Shaping an antibody Fv against LYR motif-containing protein 2

A histidine near the start of a helix, just past a proline, marks one edge of the site on LYR motif-containing protein 2 from Petrosaviidae. From there the site spreads over the C-terminal helix, where methionines and leucines mix with acidic residues. All structures and binding outcomes here come from computational prediction, with nothing measured in an assay.

Target sequence: MVRYLDLQGFIVRARVLKLYRQALRTARRAPTHARDELRQTMRQEIEKNRYCDDKQKIRFLISEGLQRLKGLDEMLDMTGHS

Starting Fv: VH: QVQLVQSGAEVKKPGSSVKVSCKASGGSISSSAISWVRQAPGQGLEWMGWINPKRGKLNYAQKFQGRVIITADESSNTAYMELNSLKSEDTAVYYCAKGLLYDAEDGGKRRSEITTIWGQGTMVTVSS VL: DIVLTQTPLSLPVSLGDQASISCRSSQSVKSLFGITLFHWYLQKPGQSPKLLIYKVSNRASGVPDRFSGSGSGTDFTLKISRVEAEDLGVYFCSQFPGSTDWTFGAGTKLELK

Numbering is sequential along each chain. Binder residues are marked VH or VL, and the starting Fv is the first lead.

In round 1, VH S31->K leaves the predicted hold on the target about as it was. Serine and lysine alike only graze target G80 from CDR-H1, so the added charge finds no partner. The serine stays.

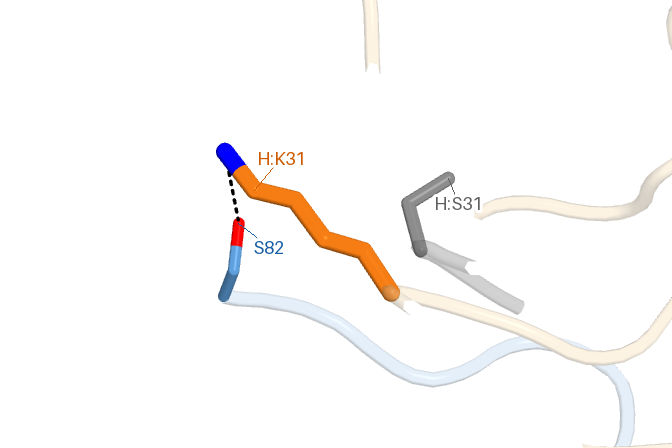
VH S31->K near target S82, with the old side chain gray, the new one orange and target residues blue. Each close-up shows one of several predicted models, with close polar atoms joined by dashes; the discussion ignores those that don't recur across predictions.

Round 2 assesses VH D103->N, VH R111->Y and VL L37->M together, and predicted binding is stronger than the current lead's. In CDR-H3, N103 keeps the aspartate's hydrogen bonds to the backbone of target T32 and H33, and its amide also bonds to the T32 side chain. The backbones of VH Y111 and A104 now bond to target H33, while that of VH R110 lets go. VL M37 covers target M75 as the leucine did. The richer polar network may explain the gain, though no single replacement can be credited. All three are carried forward.

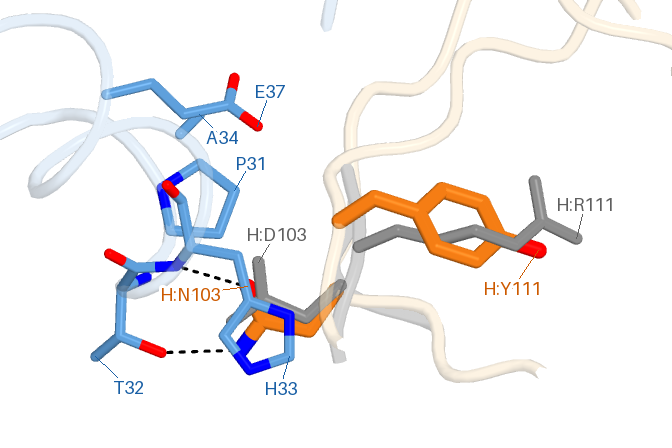
VH D103->N and R111->Y beside target P31, T32, H33, A34 and E37.

In round 3, the predicted effect of VH N52->R with VH L101->R is detrimental. R52 trades a hydrogen bond to the target D77 backbone for a salt bridge with target E74. L101 lay against target P31, A34, M75, T79 and H81, whereas R101 holds no lasting contact, and the binder shifts. A charge probably suits that largely nonpolar patch poorly. Neither is kept.

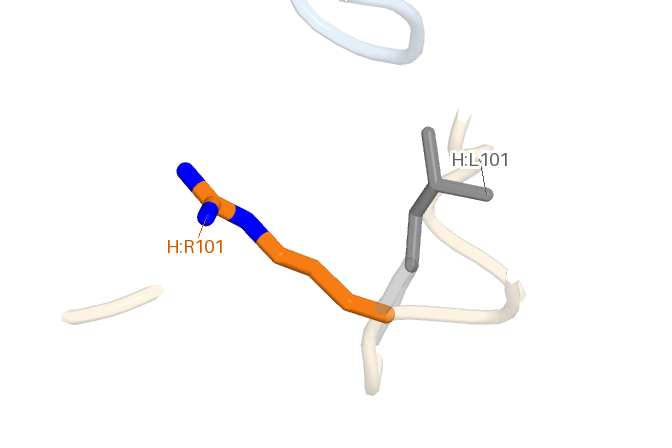
VH L101->R, with the old binder laid onto the new pose and no target residue close enough to draw.

Round 4, VH R55->Y with VL G34->T, leaves the predicted hold far looser, and the binder cannot be placed reliably. VH R55 formed salt bridges with target D73 and D77, which tyrosine cannot replace. VL G34 only brushed target T41, but threonine may constrain its loop. Either could be responsible, and both are dropped.

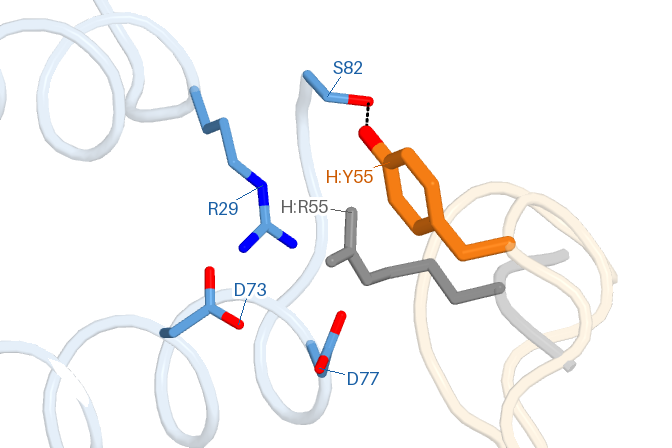
VH R55->Y with target R29, D73, D77 and S82.

Round 5 assesses VH A33->Y, VH A104->H and VL G98->N, and predicted binding is far weaker, with no dependable placement. VH A33 sat against target M78 and bonded backbone to backbone with D77. VH A104 bonded to target H33, and VL G98 skimmed target G71 and E74. Crowding by larger side chains is plausible, but its source is unresolved. The current lead stands.

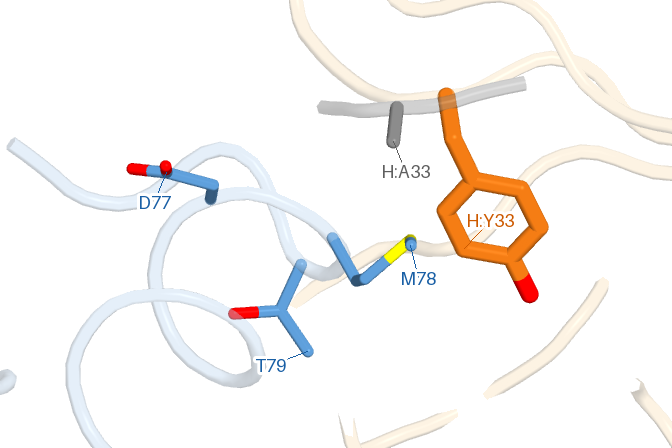
VH A33->Y with target D77, M78 and T79.

In round 6, the predicted effect of VH R55->Y with VL F33->Y is unfavorable, and the docking is again uncertain. Besides removing the arginine's charge, this adds a hydroxyl to a ring nestled among target T41, M42, R68, L69 and L72, where it may be costly to bury. R55->Y is shared with round 4 but has not been tested alone. Both are dropped.

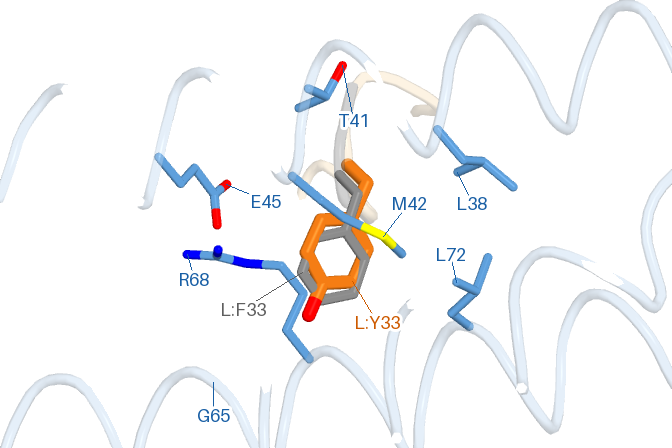
VL F33->Y among target L38, T41, M42, R68 and L72.

Round 7, VL F96->Y with VL S99->D, loosens the predicted hold. Y96 gains a hydrogen bond to target E74 but loses the phenylalanine's contact with M75. D99 gives up the serine's backbone bond to target E74 and merely grazes Q67, perhaps repelled by the glutamate. Neither is kept.

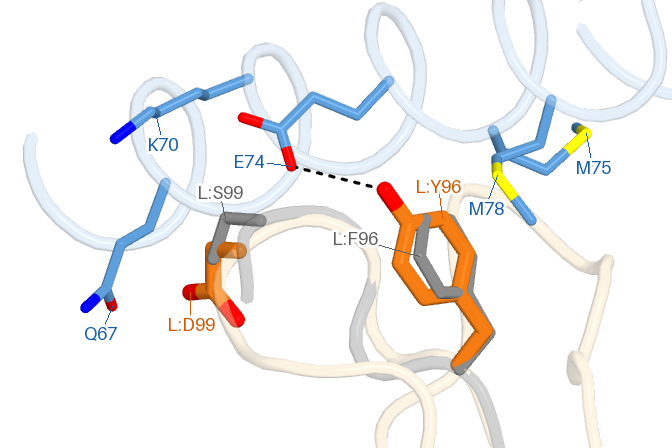
VL F96->Y and S99->D with target Q67, E74, M75 and M78.

Round 8 assesses VL S31->G, and predicted binding is weaker than the current lead's. The serine hardly met target R68, while the glycine's backbone bonds to it, and VH R110 gains polar contacts with target H33 and D36. These contacts do not explain the loss; a floppier CDR-L1 might. The serine stays.

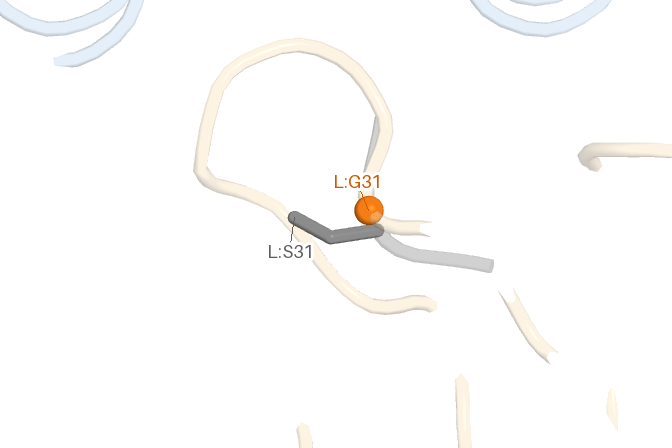
VL S31->G, with no target residue close enough to draw.

In round 9, the predicted effect of VH Y102->V, R110->S and Y111->R is detrimental. Position 102 stays marginal to target P31. VH S110 gains a backbone bond to target H33, but those from VH 111 and A104 disappear. This undoes part of the arrangement from round 2, which may be the cost. The current lead stands.

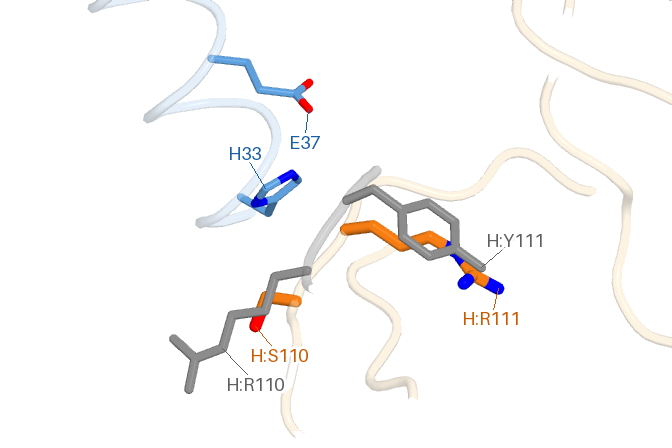
VH R110->S and Y111->R with target H33 and E37.

Round 10, VH L101->G, leaves the predicted hold far looser, with no trustworthy placement. This lone replacement removes the side chain linking target P31 and A34 to M75 and T79, and may unsettle the backbone bonds to T79 and H81. Together with round 3, it suggests a need for nonpolar bulk here. The leucine stays.

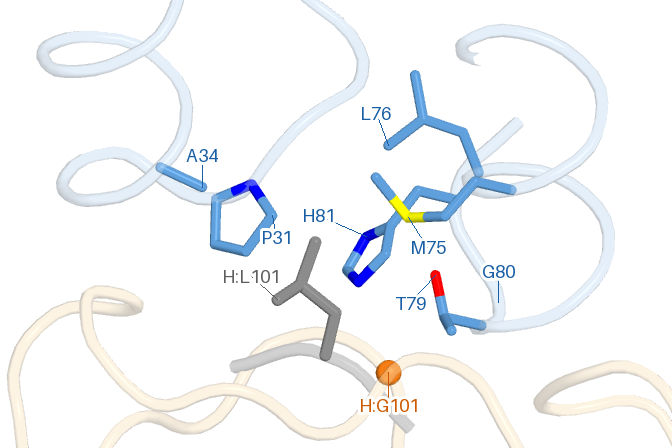
VH L101->G, laid onto the earlier design's pose, with target P31, A34, M75, T79 and H81.

Round 11 assesses VH G99->M, and predicted binding is stronger. Glycine scarcely reached target M78 and T79, whereas methionine rests against both. Its flexible, nonpolar chain probably fills a gap, outweighing the lost contacts of VH W50 with target M78 and VH R55 with target S82. This becomes the current lead.

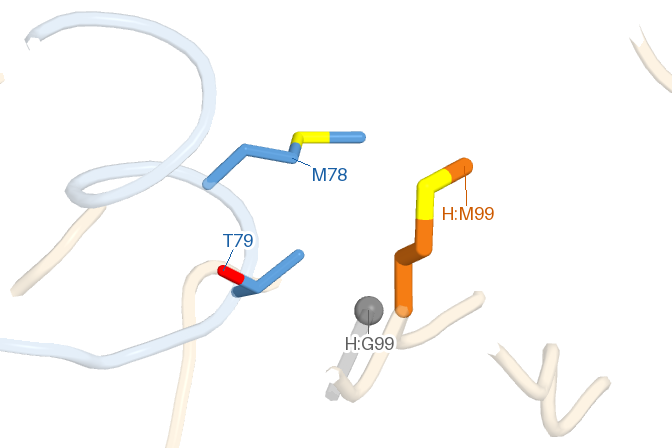
VH G99->M against target M78 and T79.

In round 12, the predicted effect of VH N103->D, E105->R and R110->Y is unfavorable. D103 still bonds to the target backbone around H33, and position 105 has no stable contact before or after. Y110 leans on target H33 without the arginine's hydrogen bond. The backbone bonds of VH A104 and Y111 to that histidine also go, as does the salt bridge from VL K55 to target E37. As in round 9, a disturbed CDR-H3 network seems likely. None is kept.

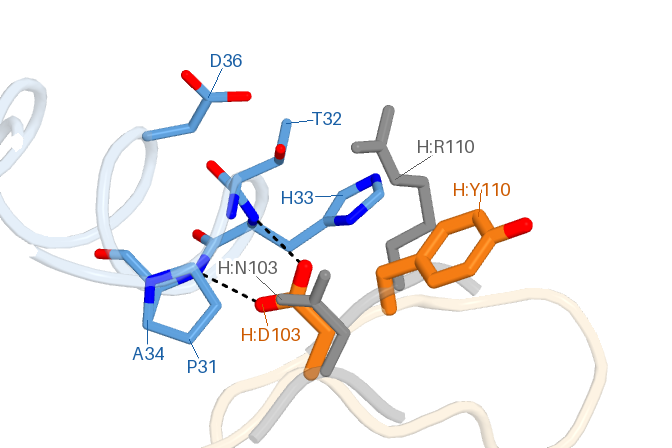
VH N103->D and R110->Y with target P31, T32, H33, A34 and D36.

Round 13, VL F33->D with VL P97->N, leaves the predicted hold far looser. D33 touches only target T41, abandoning M42, R68, L69 and L72. N97 loses the proline's faint contact with target E74, and VH L101 slips off target M75. Swapping a ring for a short acid in a hydrophobic pocket is the likelier cause, though it is not isolated. Both are dropped.

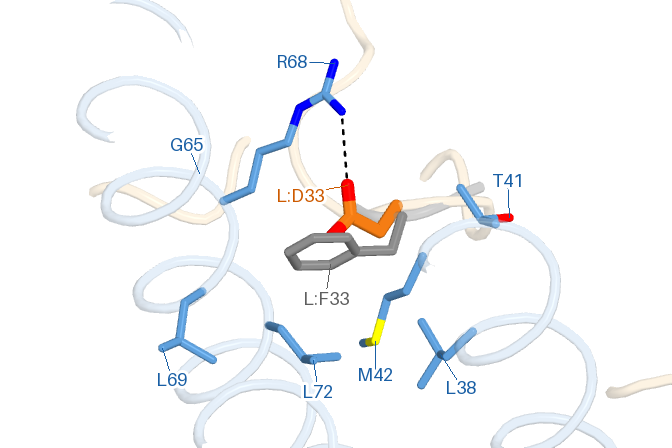
VL F33->D with target T41, M42, R68, L69 and L72.

Round 14 assesses VH Y102->E with VL T100->S, and predicted binding is stronger. VH E102 remains at the fringe of target P31. VL S100 hydrogen-bonds to target E74, which threonine hardly reached, and VL P97 settles against that glutamate. Losing the methyl may let the hydroxyl aim better, although the VH replacement could also contribute. Both join the current lead.

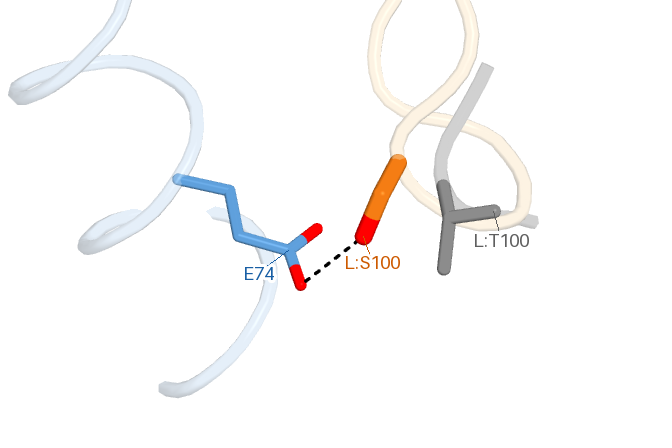
VL T100->S beside target E74.

In round 15, the predicted effect of VH A33->P with VH S112->T is strongly detrimental. P33 still touches target M78 but loses the alanine's backbone bond to it, consistent with proline lacking an amide hydrogen. T112 bonds to the target A34 backbone and gives up the serine's bonds to E37. New contacts with target R29 and G80 apparently do not compensate. Neither is kept.

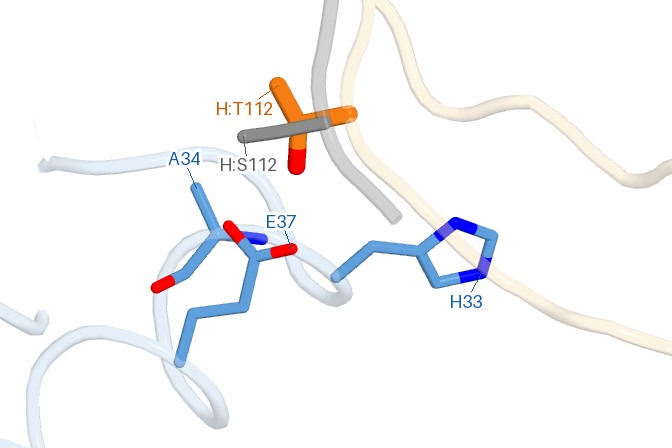
VH S112->T with target H33, A34 and E37.

Round 16, VH N52->D with VH N103->F, leaves the predicted hold far looser, and no reliable complex emerges. The asparagines bonded to the target backbone, N52 at D77 and N103 at T32 and H33. Aspartate brings negative charge toward an acidic stretch, and a phenyl ring cannot make those bonds, so either may be at fault. Both are dropped.

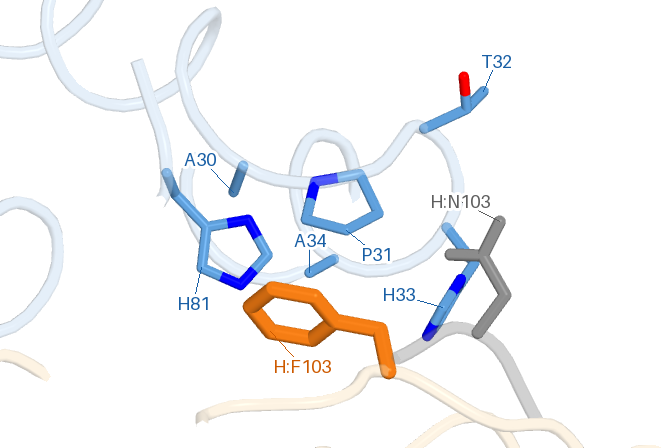
VH N103->F with target P31, T32, H33 and A34.

Round 17 assesses VL L32->A, and predicted binding is weaker. Leucine spanned target R68, G71 and M75, while alanine meets only L72. The lost nonpolar coverage of the helix probably accounts for the drop. The leucine stays.

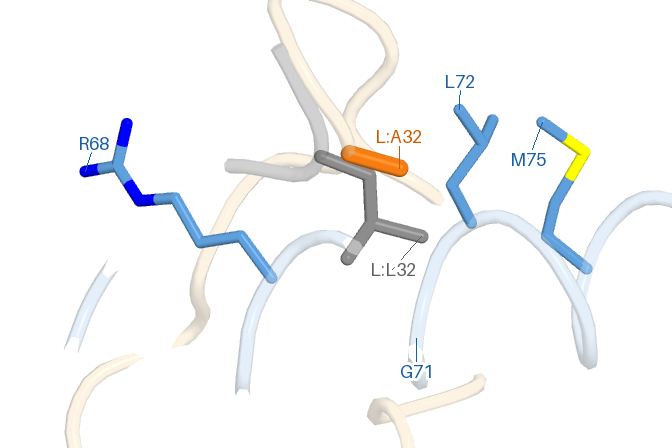
VL L32->A with target R68, G71, L72 and M75.

The best design overall is the lead from round 14, carrying VH G99->M, Y102->E, D103->N and R111->Y with VL L37->M and T100->S. It is predicted to bind far better than the starting Fv, with a confidently modelled interface.

Final Fv: VH: QVQLVQSGAEVKKPGSSVKVSCKASGGSISSSAISWVRQAPGQGLEWMGWINPKRGKLNYAQKFQGRVIITADESSNTAYMELNSLKSEDTAVYYCAKMLLENAEDGGKRYSEITTIWGQGTMVTVSS VL: DIVLTQTPLSLPVSLGDQASISCRSSQSVKSLFGITMFHWYLQKPGQSPKLLIYKVSNRASGVPDRFSGSGSGTDFTLKISRVEAEDLGVYFCSQFPGSSDWTFGAGTKLELK

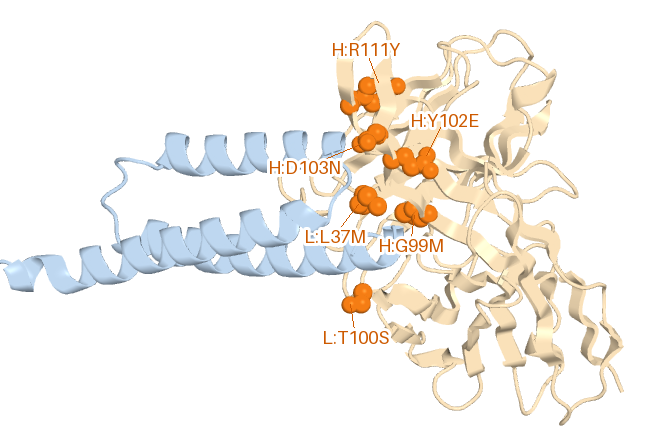
The whole final complex, with the target pale blue, the binder pale orange and side chains that differ from the start as orange spheres.

The predictions favor a nonpolar core on this target. Single replacements give the clearest evidence: leucine at VH 101 between target P31 and M75, methionine at VH 99 against target M78 and T79, and leucine at VL 32 along the C-terminal helix. Grouped replacements also point to phenylalanine at VL 33, in the pocket by target M42, L69 and L72, and at VL 96, over target M75 and M78.

Around that core, the favored design uses compact polar groups. VH N103 and the backbones of VH A104 and Y111 hold the target T32 and H33 region, VH S112 and VL S100 bond to target E37 and E74, and VH N52, R55 and K57 meet target D77. VH A33 fits closely enough to bond to the target backbone.

The predictions argue against shrinking the hydrophobic anchors or putting glycine at VL 31 and, less directly, against charging those anchors, enlarging VH 33, removing the charge at VH 55 or disturbing the bonds around target H33. An added hydrogen bond or salt bridge does not by itself bring better predicted binding.